# Recognizing a strand tyrosine on a Paenibacillus DUF2642 protein

A tyrosine on a β-strand of the target, a DUF2642 domain-containing protein from Paenibacillus, offers a partner a backbone to pair with, a ring to lean against and a hydroxyl to hydrogen-bond. Its partner here is an 85-residue minibinder. None of the designs has been made or assayed, and all structures and outcomes are computed.

Target sequence: MNLMDRLAQHVKHEVMLQAEGFASEAGMLQKVGKRFIRVSDQYFVPHTLHEIVLLNGPRKQGAASVSLRTTYGGSFSAELVKVGTDFAEVVVSREAARTKQWVLIPLARVISIEETG

Starting binder: MPFPVRFSEVRSSLEFRGFRIYIFKSHALIFDPSGRPIVRLFRADPDDIFEVLLAAFADNGDDASPEEIRELVKEVARERRRNRR

Co-folded model of the target and the binder:
């Protein structure tokens, strides 16, 4: 499963997007193409983002505790749900969120994933 | 406003068929002729940019040809290189 396949499962649900110098509020994932998505009437290229937070949809329990080292935000702890061909799916507790965040991270942004538990 | 725009950080701009393309240090933002932002590009390669522009222009009812869009992609890439530091 690649990142675009995973995103297609979340169409009609909300996401939040983060990239260099950019962090969005929640927006509706409207369309998933081969190389792009449309969120709140704007087009984005997902593999160029840092993180895509999945909101308002079915969730799976994380399996393994890991430490992720990233190109954009250093290292942080998470529960690893899966590693696709070009992305990691993790559950992260963030101070700004009221619940755990379900996050997709393009592997281009991941330096290492190390199991910690 | 879910997607803020920092116009003070614009480094250059292009115009194409009424669309305005603003070039920033690490991204580009495209507005349609009505002044709405419709595309936000980070470090995307030319094929990604082409696919996005083809879709966005069609959604806007613009009949620019694939060849014209390819030329725009080249121009955007040149401007981004000039403005990257």
């Amino acid at each position: 499963m690649n990142l675009m396949d995973r995103l297609a499962q979340h169409v009609k649900h909300e996401v939040m997007l983060q990239a260099e110098g950019f962090a969005s509020e929640a927006g509706m994932l409207q369309k998933v193409g081969k190389r792009f998505i449309r969120v709140s009437d704007q087009y984005f290229v997902p593999h160029t983002l840092h993180e895509i937070v999945l909101l308002n949809g079915p969730r799976k329990q994380g399996a393994a505790s890991v430490s992720l080292r990233t190109t954009y935000g250093g290292s942080f702890s998470a529960e690893l749900v899966k590693v696709g061909t070009d992305f990691a799916e993790v559950v992260v507790s963030r101070e700004a969120a009221r619940t755990k965040q379900w996050v997709l991270i393009p592997l281009a942004r991941v330096i290492s994933i190390e199991e910690t538990g | 406003m879910p997607f803020p725009v920092r116009f003070s950080e614009v480094r250059s701009s292009l115009e194409f068929r009424g669309f305005r393309i603003y070039i920033f240090k690490s991204h580009a933002l495209i507005f349609d002729p009505s002044g709405r932002p419709i595309v936000r590009l980070f470090r995307a390669d030319p094929d990604d940019i082409f696919e996005v522009l083809l879709a966005a222009f069609a959604d806007n009812g613009d009949d620019a040809s694939p060849e014209e869009i390819r030329e725009l992609v080249k121009e955007v890439a040149r401007e981004r290189r000039r403005n990257r530091r």

At the start, I38 and R40 in the binder's fourth strand pair with the backbone of that tyrosine, Y43. The binder's first helix covers target F36 and Y43 and forms salt bridges with target R35 and R38. From the binder's loops, F3 and F42 reach target F22 and F44. Each variant is built on the running best and compared with it.

## 1. L29H+R40P+D47E

Predicted binding after L29H+R40P+D47E is sharply reduced, and the binder cannot be placed reliably. Binder L29, in the third strand, and D47, in the first helix, originally only graze the target, whereas R40 pairs with target Y43 and lies against F22 and F44. Proline lacks an amide hydrogen and may disrupt the strand, though its effect is not isolated. The starting design stays.

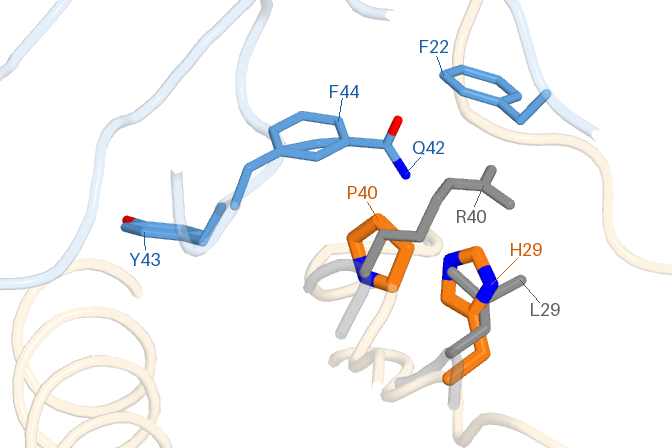
R40P and L29H near target F22, Q42, Y43 and F44, with old side chains gray, new ones orange and target residues blue. Each close-up shows one of several predicted models, with close polar atoms joined by dashes; a bond that most other predictions lack is treated as absent in the text.

## 2. F3M+V39W

Given F3M+V39W, the variant is expected to fall far short of the running best in binding the target. No dependable bound structure emerges, and neither swap is kept. Methionine replaces a ring nestled among target F22, S24, Q42 and F44, while tryptophan adds bulk where the binder's strand meets target Y43. Either could be responsible.

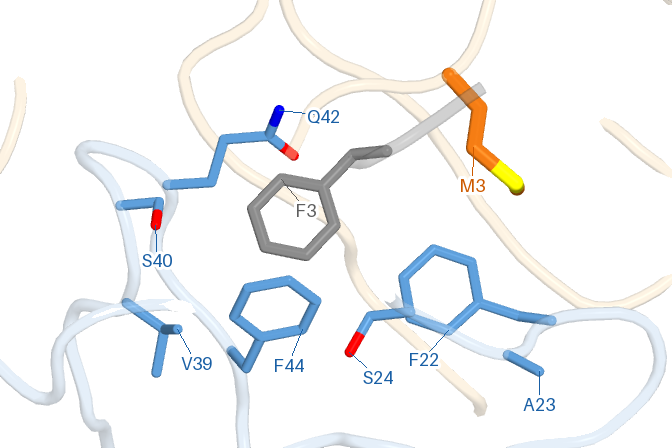
F3M, laid onto the earlier design's pose, near target F22, S24, Q42 and F44.

## 3. P2M+V39A

P2M+V39A yields a binder predicted to grip the target more firmly, and it becomes the running best. Binder loop position 2 trades faint contact with target S24 and E25 for equally faint contact with Q42. Binder A39 touches target Y43 more lightly than valine does, and the backbone of binder F42 gains a hydrogen bond to target T48. A smaller side chain may let the strand settle, but the swaps share the credit.

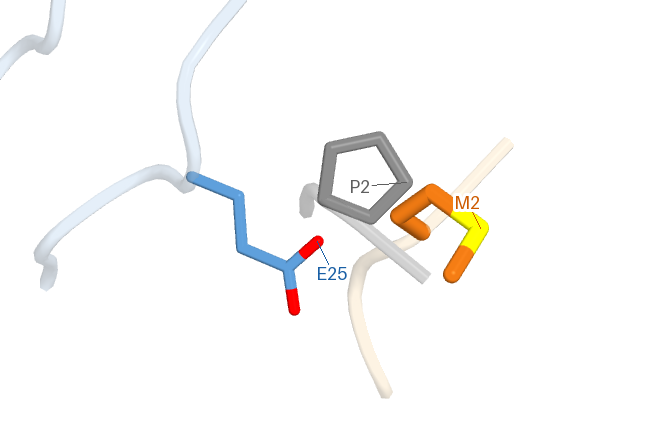
P2M beside target E25.

## 4. R40Y+A44N

Introduced into this binder, R40Y+A44N is a large setback for predicted binding and is dropped. Binder Y40 keeps the strand pairing but lies against target Q42 and F44, leaving F22, while binder loop residue N44 presses on target V45. Hydrogen bonds from binder F42 to target T48 and from binder D48 to target H47 disappear, suggesting that this stretch is displaced.

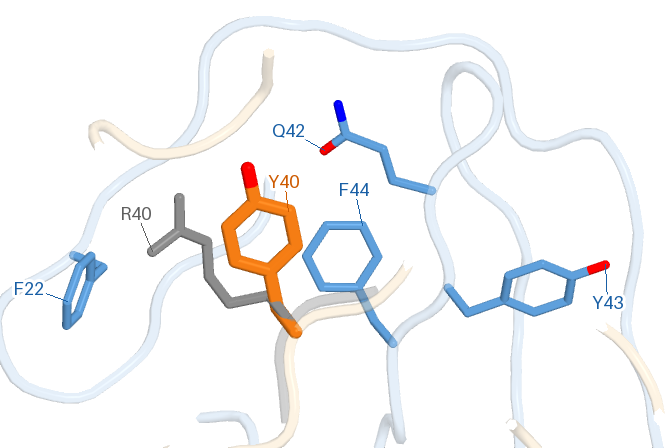
R40Y among target F22, Q42, Y43 and F44.

## 5. I38V

With I38V adopted, the target is predicted to be held more tightly, so the swap is carried forward. Valine, a carbon shorter and well suited to strands, keeps the backbone bond to target Y43. Binder A39 and D59 now rest against that tyrosine and binder E51 against target F36, although D59 loses its salt bridge to target R38. The gain seems indirect, perhaps from a closer fit of the surrounding residues.

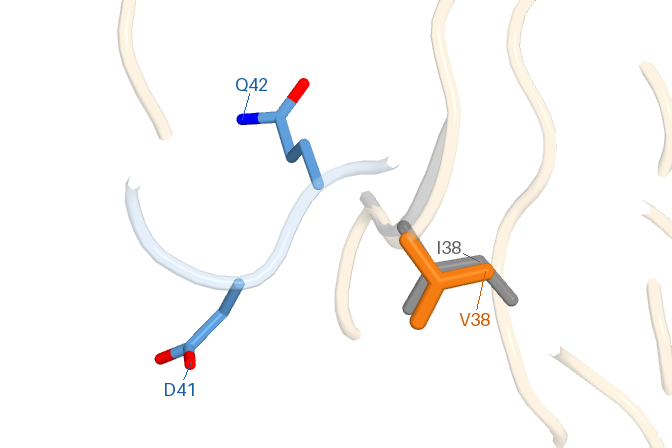
I38V beside target D41 and Q42.

## 6. F3N+S26T+R43G

Computed binding after F3N+S26T+R43G is improved, and all these loop swaps are kept. Binder N3 still meets target F22, and its amide adds a hydrogen bond to the backbone of target A23. Binder T26 brushes target E20, while G43 gives up arginine's salt bridge to E20 and skims target T48. That bridge is apparently dispensable, though the source of the gain is unresolved.

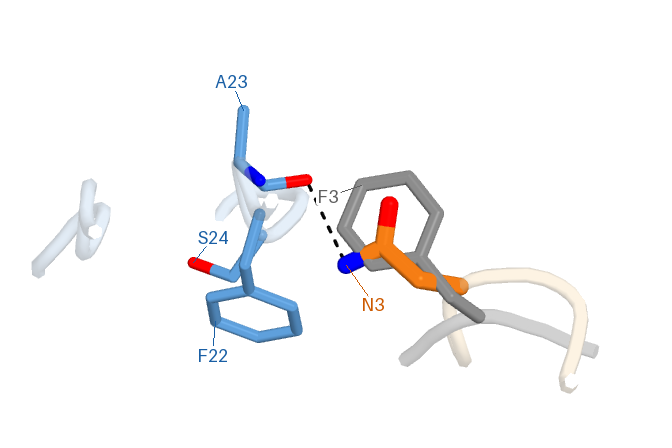
F3N near target F22, A23 and S24.

## 7. R40A+A56Q

Given R40A+A56Q, the variant is expected to bind far less well than the running best, which stands. Binder A40 retains the strand pairing and contact with target F44, but loses arginine's reach to target F22 and its hydrogen bond to Q42. In the binder's helix, Q56 makes fuller contact with target Y43. Shortening the arginine is a plausible cause, but the glutamine may contribute.

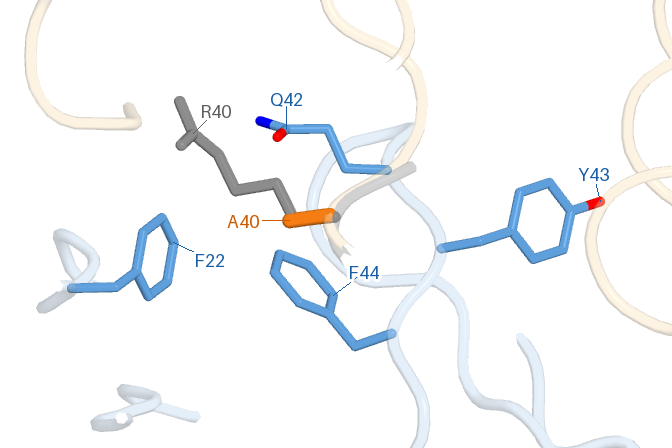
R40A among target F22, Q42, Y43 and F44.

## 8. N3F+L29V+A56V

N3F+L29V+A56V yields a binder modelled to grip the target about as firmly, and it is not retained. Binder F3 spreads across target F22, S24, S40, Q42 and F44 at the price of the hydrogen bond to A23. Binder V29 makes no lasting contact, and V56 takes up contact with target Y43 as V52 loses it. These exchanges may cancel out.

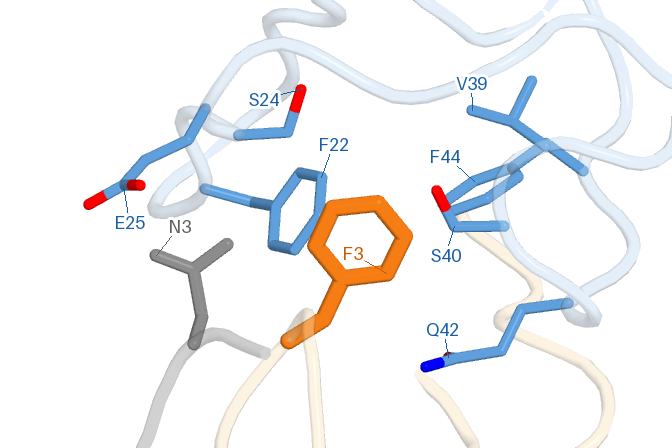
N3F near target F22, S24, S40, Q42 and F44.

## 9. V38Q+A55I

In this binder, V38Q+A55I is a major setback for predicted binding and is discarded. Binder Q38 keeps its backbone bond to target Y43 and also leans on that residue. Helix residue I55 meets target F36 and Y43 as alanine does, but binder E51 and V52 leave F36, and D47 leaves target R35. Isoleucine may prop the helix away, or glutamine may suit the strand less well.

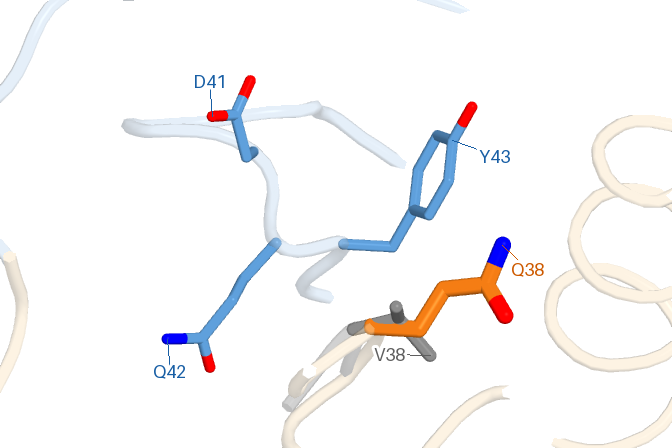
V38Q beside target D41, Q42 and Y43.

## 10. P37V+A56V

Should P37V+A56V be adopted, the target is expected to be held more tightly, and this variant becomes the running best. Binder V37, in the loop entering the fourth strand, preserves proline's contact with target Q42. Binder V56 brings more nonpolar surface against target Y43, while V52 slips off target F36. A56V also appears in the neutral variant 8, which hints at a role for P37V without isolating it.

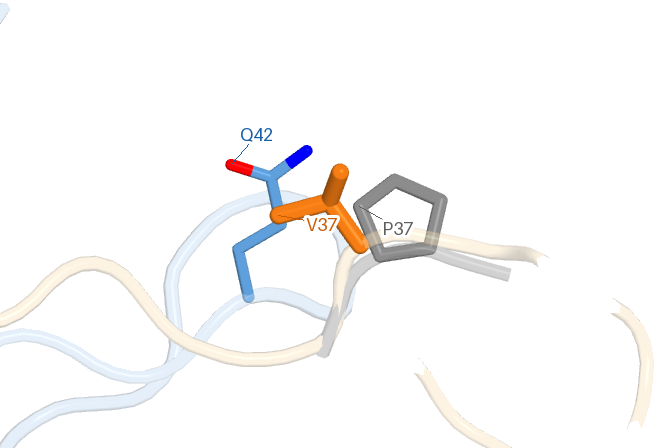
P37V beside target Q42.

## 11. M1S+I23F

Predicted binding after M1S+I23F is essentially unchanged, and the running best stays. At the binder's tip, a backbone hydrogen bond to target E25 fades to a light touch. Binder F23, in the second strand, engages the target no more than isoleucine does. Binder V52 also loses contact with target Y43, at no evident net cost.

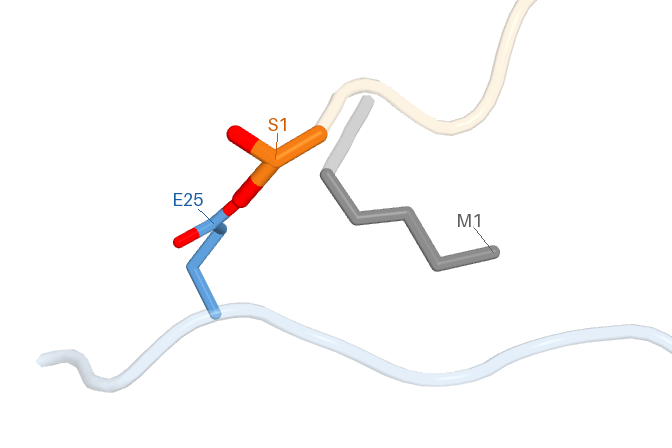
M1S beside target E25.

## 12. A39M

Given A39M alone, the variant is expected to fall far below the running best in binding, so alanine stays. Methionine still lies against target Y43, but binder V37 parts from target Q42, and binder D47 and E51 from target R35 and F36, respectively. The long side chain probably acts as a wedge. That reading fits the gain with alanine in variant 3 and the loss with tryptophan in variant 2.

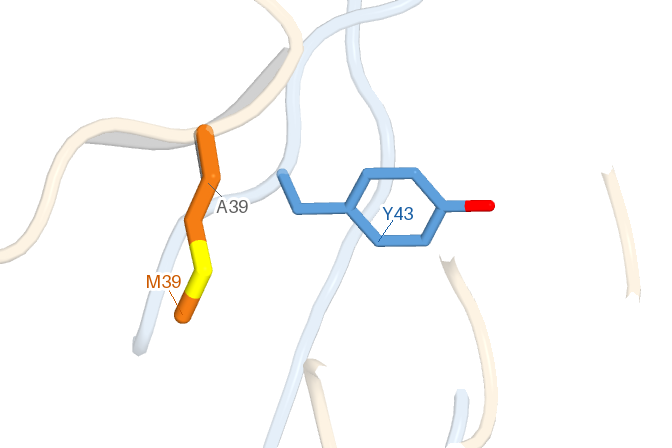
A39M beside target Y43.

## 13. M1S+F7Y+K74R

M1S+F7Y+K74R yields a binder predicted to grip about as firmly as the running best, and it is set aside. Binder position 7, in a loop, and position 74, in the second helix, have no persistent target contact before or after. Binder S1 lets go of target E25, and binder N3 of target F22 and A23, suggesting that the amino terminus bears little load.

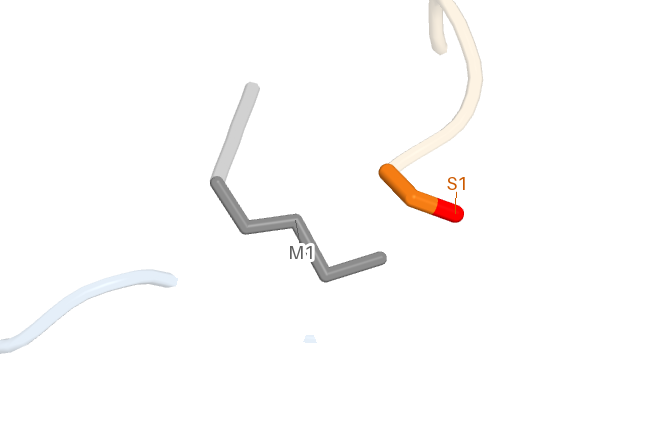
M1S, with the old binder laid onto the new pose and no target residue near enough to draw.

## 14. M1S+L14I+E71D

Introduced here, M1S+L14I+E71D is a neutral change for computed binding and is not kept. The conservative swaps in the binder's first strand and second helix lie outside the interface. Binder position 1 again loses its hydrogen bond to target E25, which may matter little because water readily replaces such bonds at a chain end.

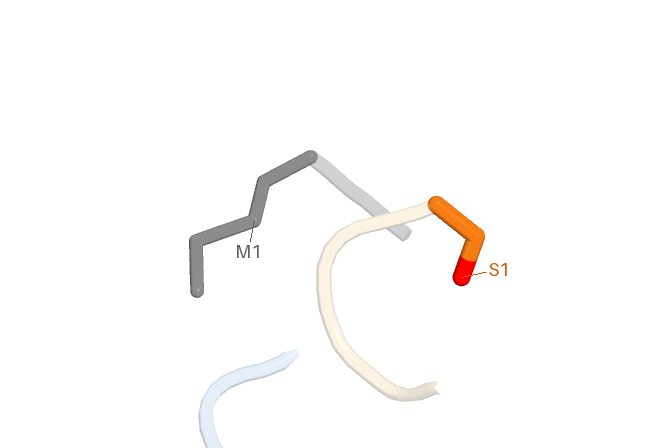
M1S, with the old binder superposed on the new pose and no target residue within drawing range.

## 15. R40I+L41M+F42H

With R40I+L41M+F42H, the target is predicted to be held more weakly, and the running best stands. Binder I40 keeps the strand pairing but loses target F22 and the hydrogen bond to Q42. Binder M41, like leucine, only skims target V45. Binder H42 retains target A19, F22 and T48 but no longer reaches F44 or L49. A smaller, more polar ring probably suits this hydrophobic patch less well, though its share of the loss is unknown.

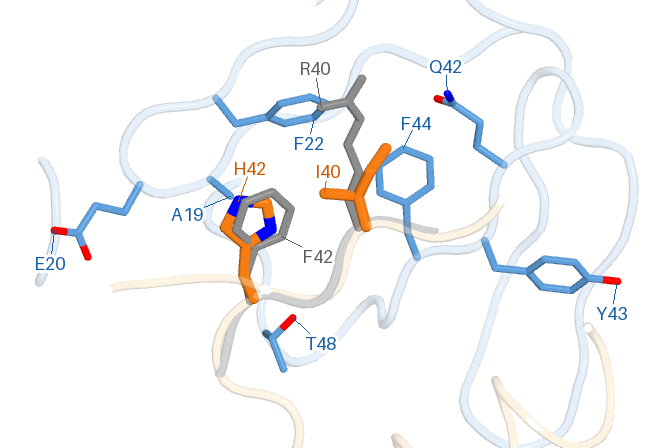
F42H and R40I near target A19, F22, Q42, Y43, F44 and T48.

## 16. V38T+A39M

Modelled binding after V38T+A39M is greatly reduced, and neither swap is retained. Binder T38 and M39 maintain the strand's contacts with target Y43, and binder A44 and V52 gain contact with target V45 and F36, respectively. However, binder V37 leaves target Q42, and target R35 loses its salt bridge with binder D45 and its contact with D47. A39M alone is similarly damaging, so little can be inferred about threonine.

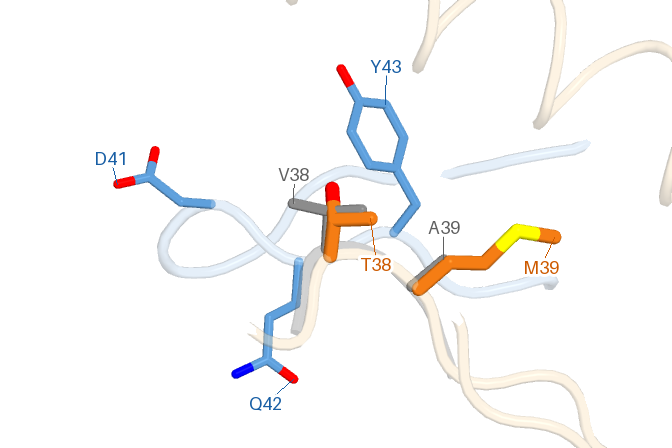
V38T and A39M beside target D41, Q42 and Y43.

## 17. A55R+D59E

Given A55R+D59E, the variant is expected to trail the running best badly in binding, and it is dropped. Binder E59 reproduces aspartate's contacts with target Y43 and its salt bridge to R38, which is present again in the running best. Binder R55 still meets target F36 and Y43 but brings positive charge near target K31. Binder D48 and E51 lose packing against target H47 and F36, respectively. Repulsion and crowding at position 55 are plausible causes, although D59E cannot be excluded.

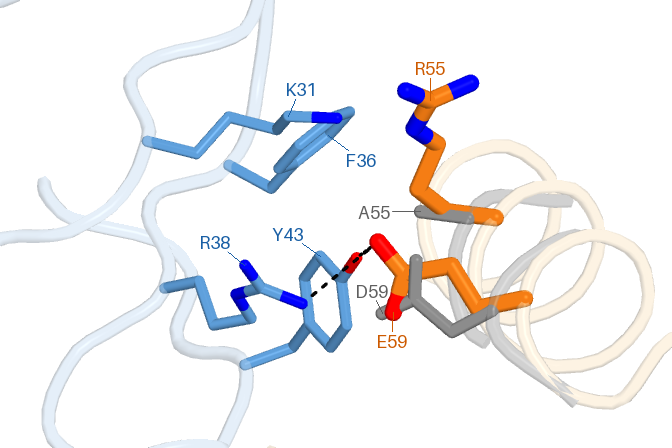
D59E and A55R near target K31, F36, R38 and Y43.

## What this target wants from a binder

The overall best is variant 10, predicted to bind far better than the start. It carries P2M+F3N+S26T+P37V+I38V+V39A+R43G+A56V.

Final binder: MMNPVRFSEVRSSLEFRGFRIYIFKTHALIFDPSGRVVARLFGADPDDIFEVLLAVFADNGDDASPEEIRELVKEVARERRRNRR

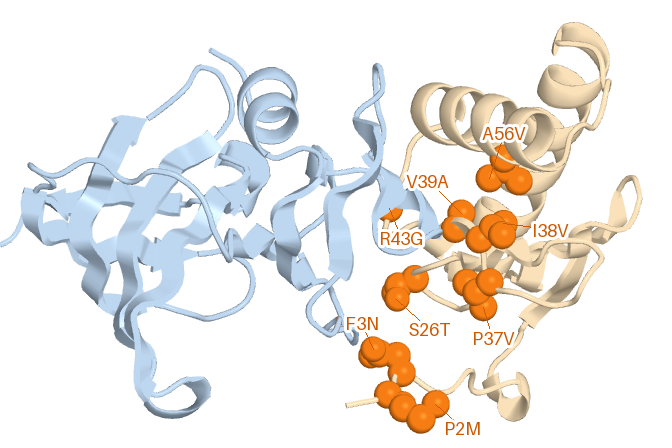
The whole final complex, with the target pale blue, the binder pale orange and side chains that differ from the start as orange spheres.

The predictions favor a close fit around target Y43. Binder positions 38 and 40 pair with its backbone, with valine preferred to isoleucine at 38 and a small alanine at 39. Arginine at 40 and phenylalanine at 42 cover target F22 and F44. Every variant replacing either fares worse, though always alongside other swaps.

On the binder's helix, the favored arrangement sets compact nonpolar V52, A55 and V56 against the tyrosine. Around them, acidic D45, D48 and D59 answer target R35 and R38. The binder's amino terminus appears more forgiving.

The clearest thing to avoid is bulk at binder position 39. With less certainty, the predictions also disfavor proline in the pairing strand, a more polar ring at 42, and a large or positively charged side chain at 55.